Biochemist: This site on a response regulatory domain-containing protein mixes greasy helical side chains with charged groups and a stretch of loop. How does a nanobody cover the hydrocarbon while giving the polar atoms partners?

The target sequence is MAKLLVVDDNQSICQLIHGFFSDLKGHTVYTTNVPTEAPDLVREHNPDLALLDIVMPDIHGIDLLKQLREIKRELKAITITAVDDEDIAREAMERRAVEYVTKPLHLNYLDTQVTFQLMS

The starting nanobody is QVQLQESGGGLVQPGGSLRLSCSASGSSFPYIDMGWYRQALGKQRELVANIDVLGKTDYIDSVKGRFTISRDNAKNMVYLQMNSLKPEDTAVYFCNAKDIDIYSGKPVYDYWGQGTQVTVSS

Structural biologist: The structures, and every verdict on whether binding rises, falls or holds, are computed rather than measured. Numbering runs sequentially along each chain, not by an antibody scheme. All mutations are in the nanobody, and each round is compared with the parent sequence, the best design so far.

Biochemist: What comes of asparagine in place of Ser28, phenylalanine in place of Leu54 and lysine in place of Asp99?

Structural biologist: Ser28 has no steady partner, Leu54 lies against target Leu16, Gly19 and Phe20, and Asp99 meets target His106. Computed binding goes down sharply, and no reliable complex emerges. Crowding at the helix or the reversed charge could be responsible.

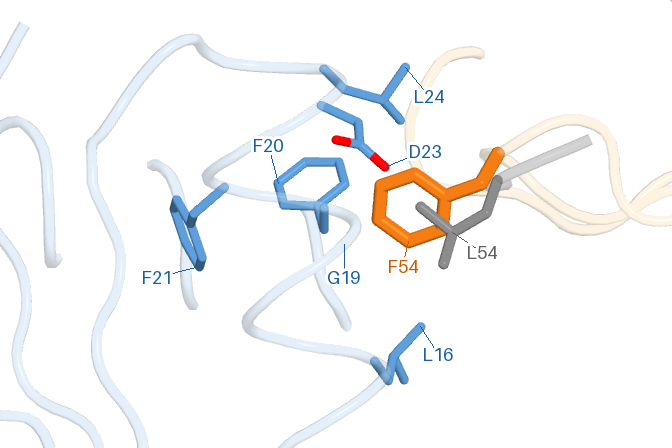
Phenylalanine in place of Leu54 near target Leu16, Gly19 and Phe20, with the old side chain gray, the new one orange and target residues blue. Dashes in these pictures mark polar contacts in a single prediction; the text goes by what most predictions agree on, which may be fewer bonds.

Biochemist: And lysine in place of Tyr31, with leucine in place of Ile100?

Structural biologist: Tyr31, in CDR1, contacts target Phe20, Leu107 and Asn108 and hydrogen-bonds to Asp111. Ile100 grazes target Leu105 and His106. The pair is computed to be strongly unfavorable, leaving the nanobody's placement uncertain. Lysine could pair with an aspartate, but probably cannot replace the ring's broad surface.

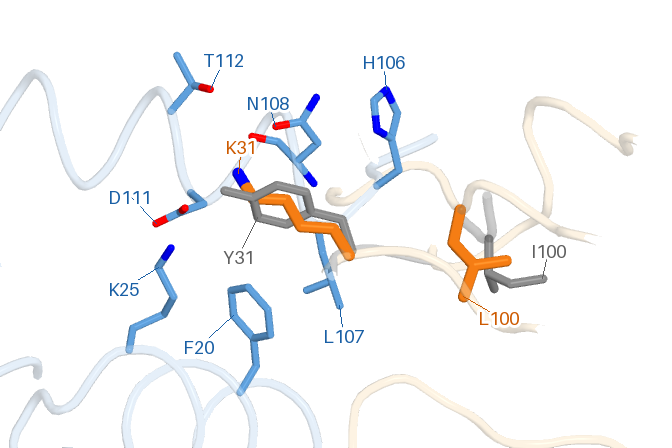
Lysine in place of Tyr31 and leucine in place of Ile100, near target Phe20, His106 and Asp111.

Biochemist: What about phenylalanine in place of Tyr31, aspartate in place of Val53 and tryptophan in place of Tyr103?

Structural biologist: Tyr31 bonds to target Asp111, and Val53 touches target Leu107. Tyr103, in CDR3, hydrogen-bonds to target Asp8 amid Ile13, Ile80, Lys103 and Leu105. This round is predicted to diminish binding greatly and yields no trustworthy geometry. Losing both hydroxyls may matter, as may putting charge against leucine.

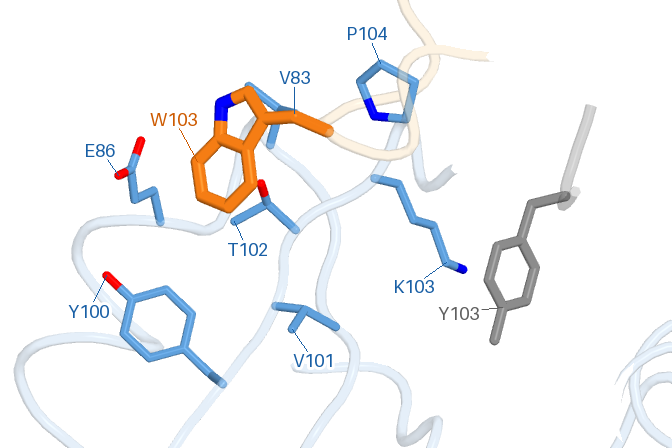
Tryptophan in place of Tyr103, near target Val83, Lys103 and Pro104.

Biochemist: Suppose we have phenylalanine in place of Pro30, threonine in place of Ile102 and leucine in place of Tyr103.

Structural biologist: Pro30 brushes target Phe20 and Leu24, and Tyr103 reaches target Asp8. Ile102 nestles among target Ile13, Leu16, Ile17, Leu105 and Leu107, bonding backbone to backbone with Leu105. The variant is far inferior by the score, with no settled orientation. Threonine may be too polar for that hollow, though its effect is not isolated.

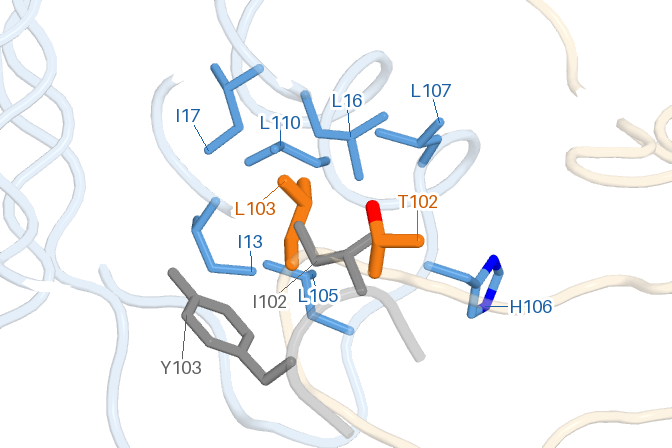
Leucine in place of Tyr103 and threonine in place of Ile102, near target Ile13, Leu16 and Leu105.

Biochemist: In CDR2, how do leucine in place of Val53 and tyrosine in place of Leu54 fare?

Structural biologist: Val53 rests on target Leu107, and Leu54 on the helix around target Gly19. The mutations are expected to reduce affinity. Both new residues merely skim target Leu16. Tyr31 leaves target Asn108 and Asp111 for Leu16 and the Gly19 backbone, while nanobody Ser28 bonds to target Asn108. The extra bulk seems to displace the nanobody.

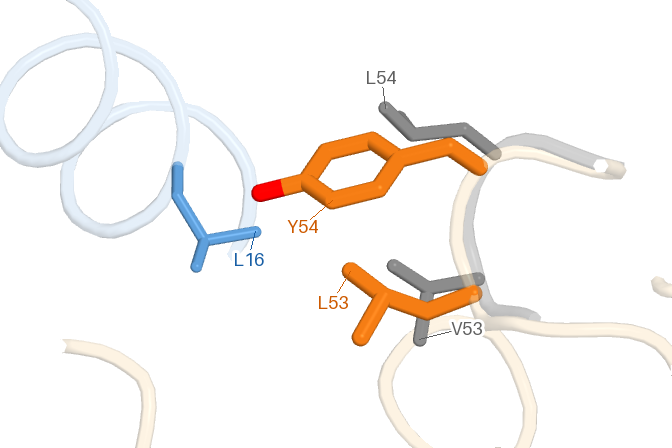
Tyrosine in place of Leu54 and leucine in place of Val53, beside target Leu16.

Biochemist: And leucine in place of Tyr31 with histidine in place of Tyr103?

Structural biologist: These tyrosines bond to target Asp111 and Asp8, respectively. Computed binding drops steeply, and the complex cannot be modelled with confidence. Shorter side chains plausibly miss both carboxylates.

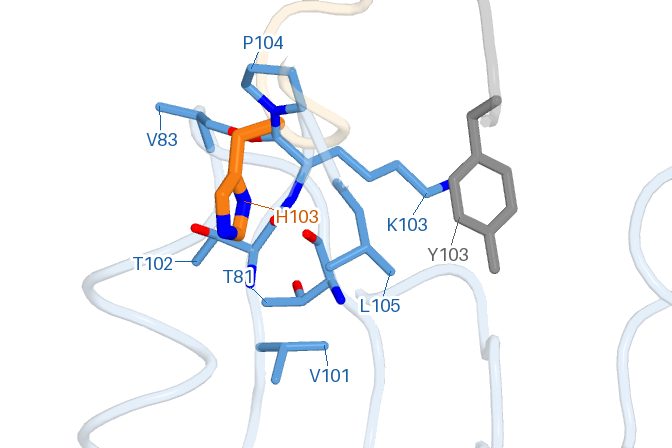
Histidine in place of Tyr103, near target Thr81, Lys103 and Leu105.

Biochemist: What of serine in place of Val53 and arginine in place of Asp101?

Structural biologist: Val53 covers target Leu107, while Asp101 touches target Pro104 and hydrogen-bonds to the Leu105 backbone. The combination is computed to be highly unfavorable, without a dependable structure. Serine offers less hydrophobic surface, and arginine's side chain cannot accept a backbone hydrogen bond; either could explain it.

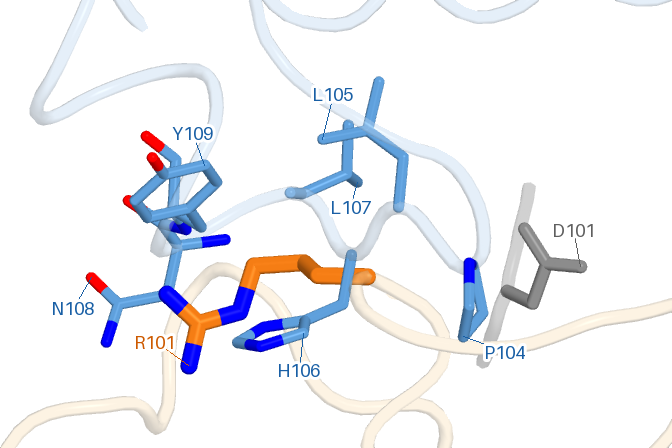
Arginine in place of Asp101, near target Pro104, Leu105 and His106.

Biochemist: How about valine in place of Ser28, arginine in place of Leu54 and proline in place of Tyr103?

Structural biologist: Ser28 makes no lasting contact, Leu54 meets target Leu16 and Phe20, and Tyr103 engages target Asp8 and Ile13. Expected affinity falls a long way, and no clear binding mode remains. Two hydrophobic contacts are probably sacrificed, and proline may distort CDR3.

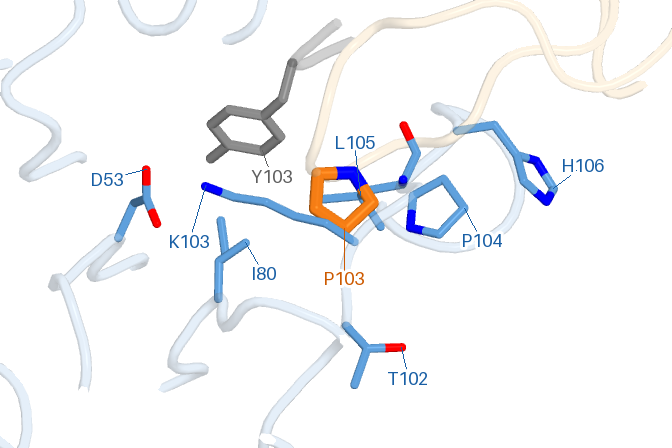
Proline in place of Tyr103, near target Asp53, Ile80 and Leu105.

Biochemist: Take threonine in place of Pro30, tyrosine in place of Ile100 and aspartate in place of Tyr109.

Structural biologist: Pro30 lightly touches target Phe20, Ile100 skirts target His106, and Tyr109 has no steady partner. The round is predicted to diminish binding severely, with no credible placement. The contacts do not explain this.

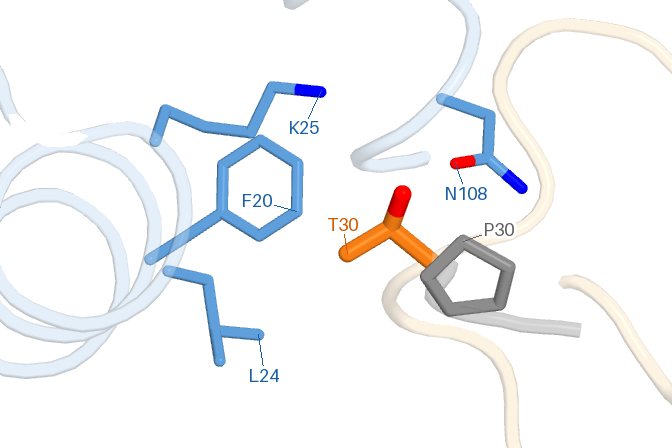
Threonine in place of Pro30, near target Phe20 and Leu24.

Biochemist: What about glutamate in place of Asp101 and glutamate in place of Asp110?

Structural biologist: Asp101 meets target Pro104 and the Leu105 backbone; Asp110 has no regular contact. This pair is predicted to boost binding, and the variant becomes the parent sequence. Glu101 keeps those interactions and also leans against target Leu105, although Ile102 loses touch with target Ile17. The extra methylene may improve the fit, but Glu110 could contribute indirectly.

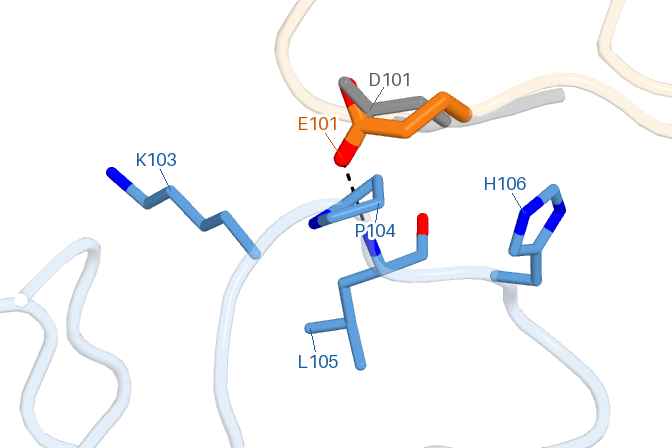
Glutamate in place of Asp101, near target Pro104 and Leu105.

Biochemist: And serine in place of Pro30, phenylalanine in place of Tyr31 and tryptophan in place of Ile100?

Structural biologist: In this parent, Pro30 grazes target Phe20, Tyr31 still bonds to target Asp111, and the Ile100 backbone bonds to target His106. The variant is much inferior by the score, its docking unresolved. The missing hydroxyl is one suspect, altered loop shape another.

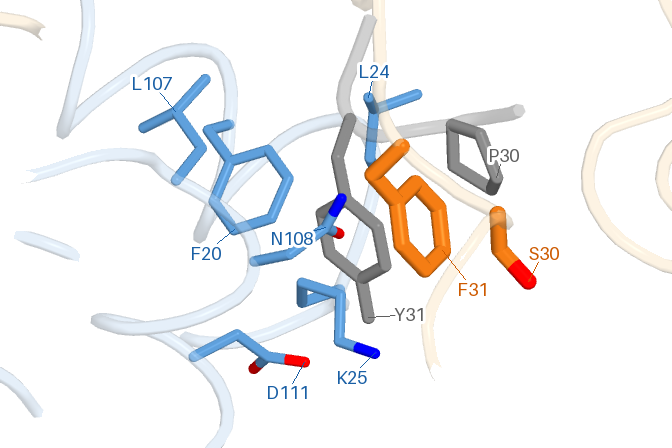
Phenylalanine in place of Tyr31 and serine in place of Pro30, near target Phe20 and Asp111.

Biochemist: What happens with isoleucine in place of Pro30 and leucine in place of Ile100?

Structural biologist: The old residues offer that glancing contact with target Phe20 and the bond to target His106. Computed binding goes down greatly. Ile30 settles against target Phe20 and Leu24, its backbone bonding to Asn108, while nanobody Ile32 and Asn73 reach target Leu107 and Leu24, respectively. But Leu100 lacks the bond to target His106, and Tyr31 leaves target Phe20, Leu107 and Asn108. The gains apparently cannot repay those losses.

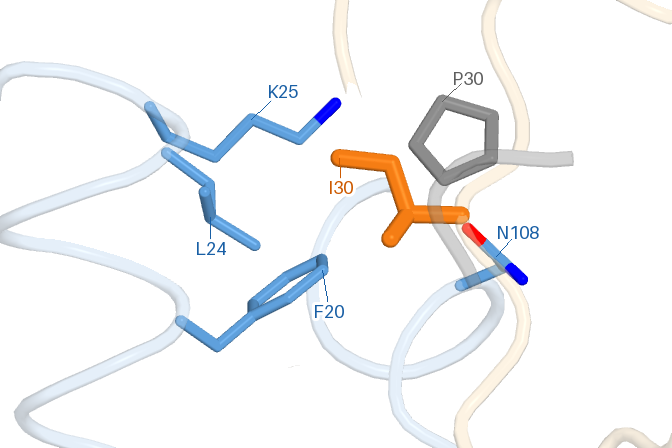
Isoleucine in place of Pro30, near target Phe20, Leu24 and Asn108.

Biochemist: Consider arginine in place of Ser28, arginine in place of Tyr31 and isoleucine in place of Val108.

Structural biologist: Ser28 lacks a stable contact, Tyr31 spans target Phe20, Leu107 and Asp111, and Val108 touches target His106. These mutations are expected to reduce affinity drastically, and no convincing complex appears. As with lysine, positive charge near the aspartate may be poor compensation for a ring.

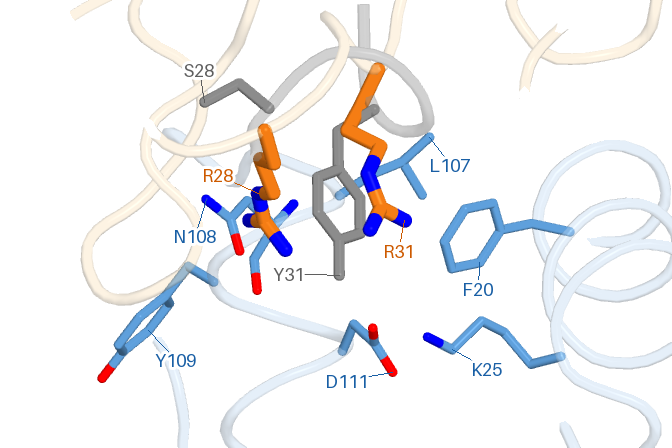
Arginine in place of both Tyr31 and Ser28, near target Phe20, Asn108 and Asp111.

Biochemist: And glutamate in place of Asp99, valine in place of Ile102 and methionine in place of Tyr103?

Structural biologist: Asp99 hydrogen-bonds to target His106, Ile102 contacts target Leu16, Leu105 and Leu107, and Tyr103 bonds to target Asp8. The set is computed to be very unfavorable, leaving the arrangement in doubt. Methionine lacks both ring and hydroxyl, a likely cost, though all three mutations could count.

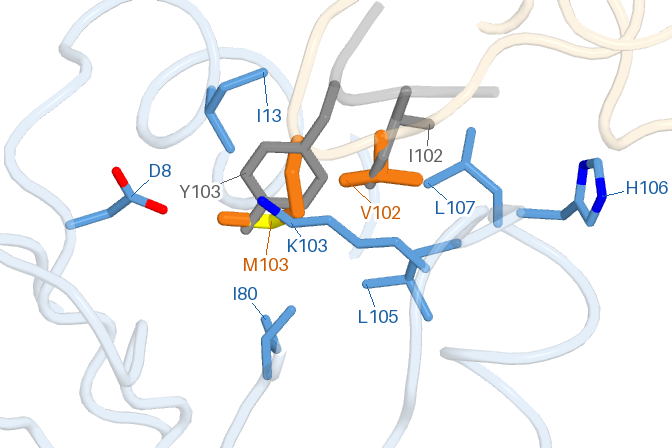
Methionine in place of Tyr103 and valine in place of Ile102, near target Asp8, Ile13 and Leu105.

Biochemist: What about serine in place of Ile100 with valine in place of Ile102?

Structural biologist: Their backbones bond to target His106 and Leu105, respectively. Predicted binding declines heavily. Val102 keeps its bond and touches target Ile13, Leu105, His106 and Leu107, but Ser100 only brushes the loop. Leu54 loses target Phe20, Tyr103 loses target Leu105, and Tyr31 gains a bond to target Lys25. Smaller side chains may let the whole interface shift.

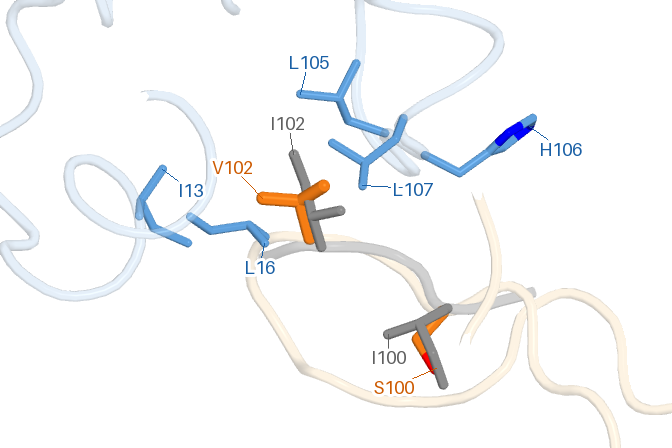
Valine in place of Ile102 and serine in place of Ile100, near target Ile13, Leu105 and His106.

Biochemist: How do histidine in place of Pro30, histidine in place of Tyr31 and tyrosine in place of Ile100 fare?

Structural biologist: Pro30 skims target Phe20, Tyr31 bonds to target Asp111, and Ile100 to target His106. The result is far inferior by the score, with no assured position on the target. Histidine may lack tyrosine's reach, and position 100 may need isoleucine to shape CDR3.

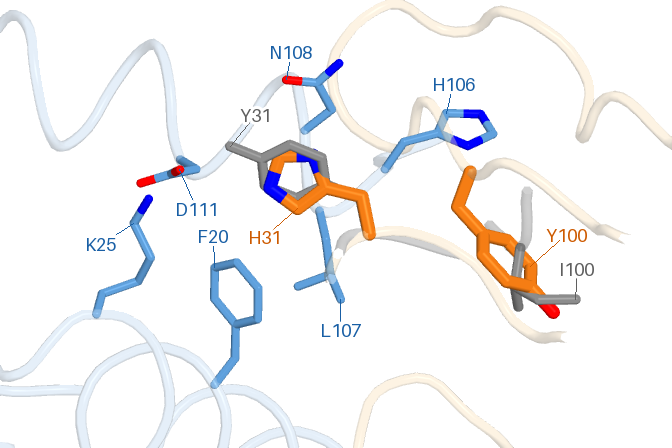
Histidine in place of Tyr31 and tyrosine in place of Ile100, near target Phe20, His106 and Asp111.

Biochemist: And isoleucine in place of Pro30, leucine in place of Ile32 and arginine in place of Lys98?

Structural biologist: Pro30 just reaches target Phe20; the others have no steady target contact. The round is expected to enhance affinity, and all three mutations are carried forward. Ile30 rests against target Phe20, while Leu32 and Arg98 stay out of the interface. Tyr103 loses target Ile80, and Val108 loses target His106. Better coverage of the phenylalanine may help, but Ile30 also appears in the unfavorable round with Leu100, so any benefit probably depends on the surrounding loops.

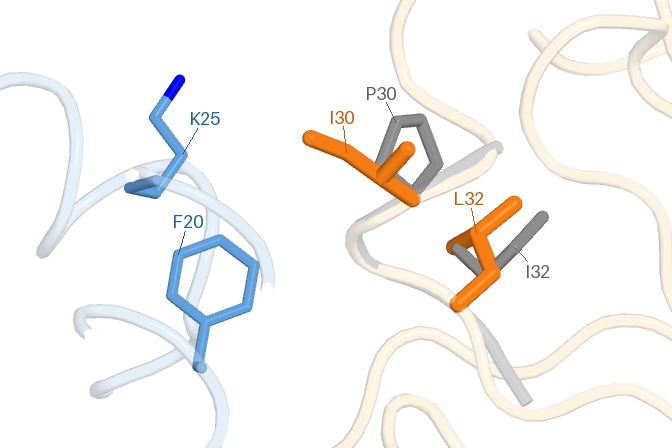
Isoleucine in place of Pro30 and leucine in place of Ile32, near target Phe20 and Lys25.

Biochemist: Which design is best overall?

Structural biologist: The one carrying Ile30, Leu32, Arg98, Glu101 and Glu110. It is far superior to the start by the score, with moderate confidence in its predicted interface.

Its sequence is QVQLQESGGGLVQPGGSLRLSCSASGSSFIYLDMGWYRQALGKQRELVANIDVLGKTDYIDSVKGRFTISRDNAKNMVYLQMNSLKPEDTAVYFCNARDIEIYSGKPVYEYWGQGTQVTVSS

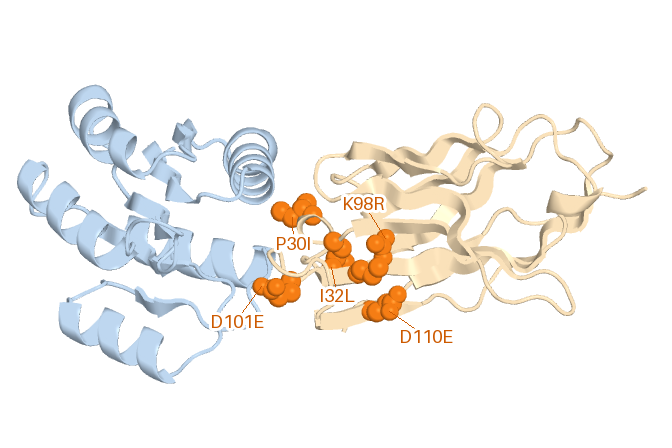
The whole final complex, with the target pale blue, the nanobody pale orange and side chains that differ from the start as orange spheres.

Biochemist: So what does this target want from a binder?

Structural biologist: The predictions favor tyrosines at nanobody positions 31 and 103, each combining hydrophobic contact with a hydrogen bond, to target Asp111 and Asp8 respectively. They favor Ile102 among the target's aliphatic residues, its backbone paired with target Leu105, and acidic side chains along that loop: Asp99 at target His106 and Glu101 at the target Leu105 backbone. Aliphatic Ile30, Val53 and Leu54 surround target Phe20.

They disfavor variants that replace either tyrosine, shorten Ile102, alter Ile100, put positive charge at 99 or 101, or bring bulk or polarity to 53 and 54. Because every round combines mutations, these preferences for individual positions remain inferences.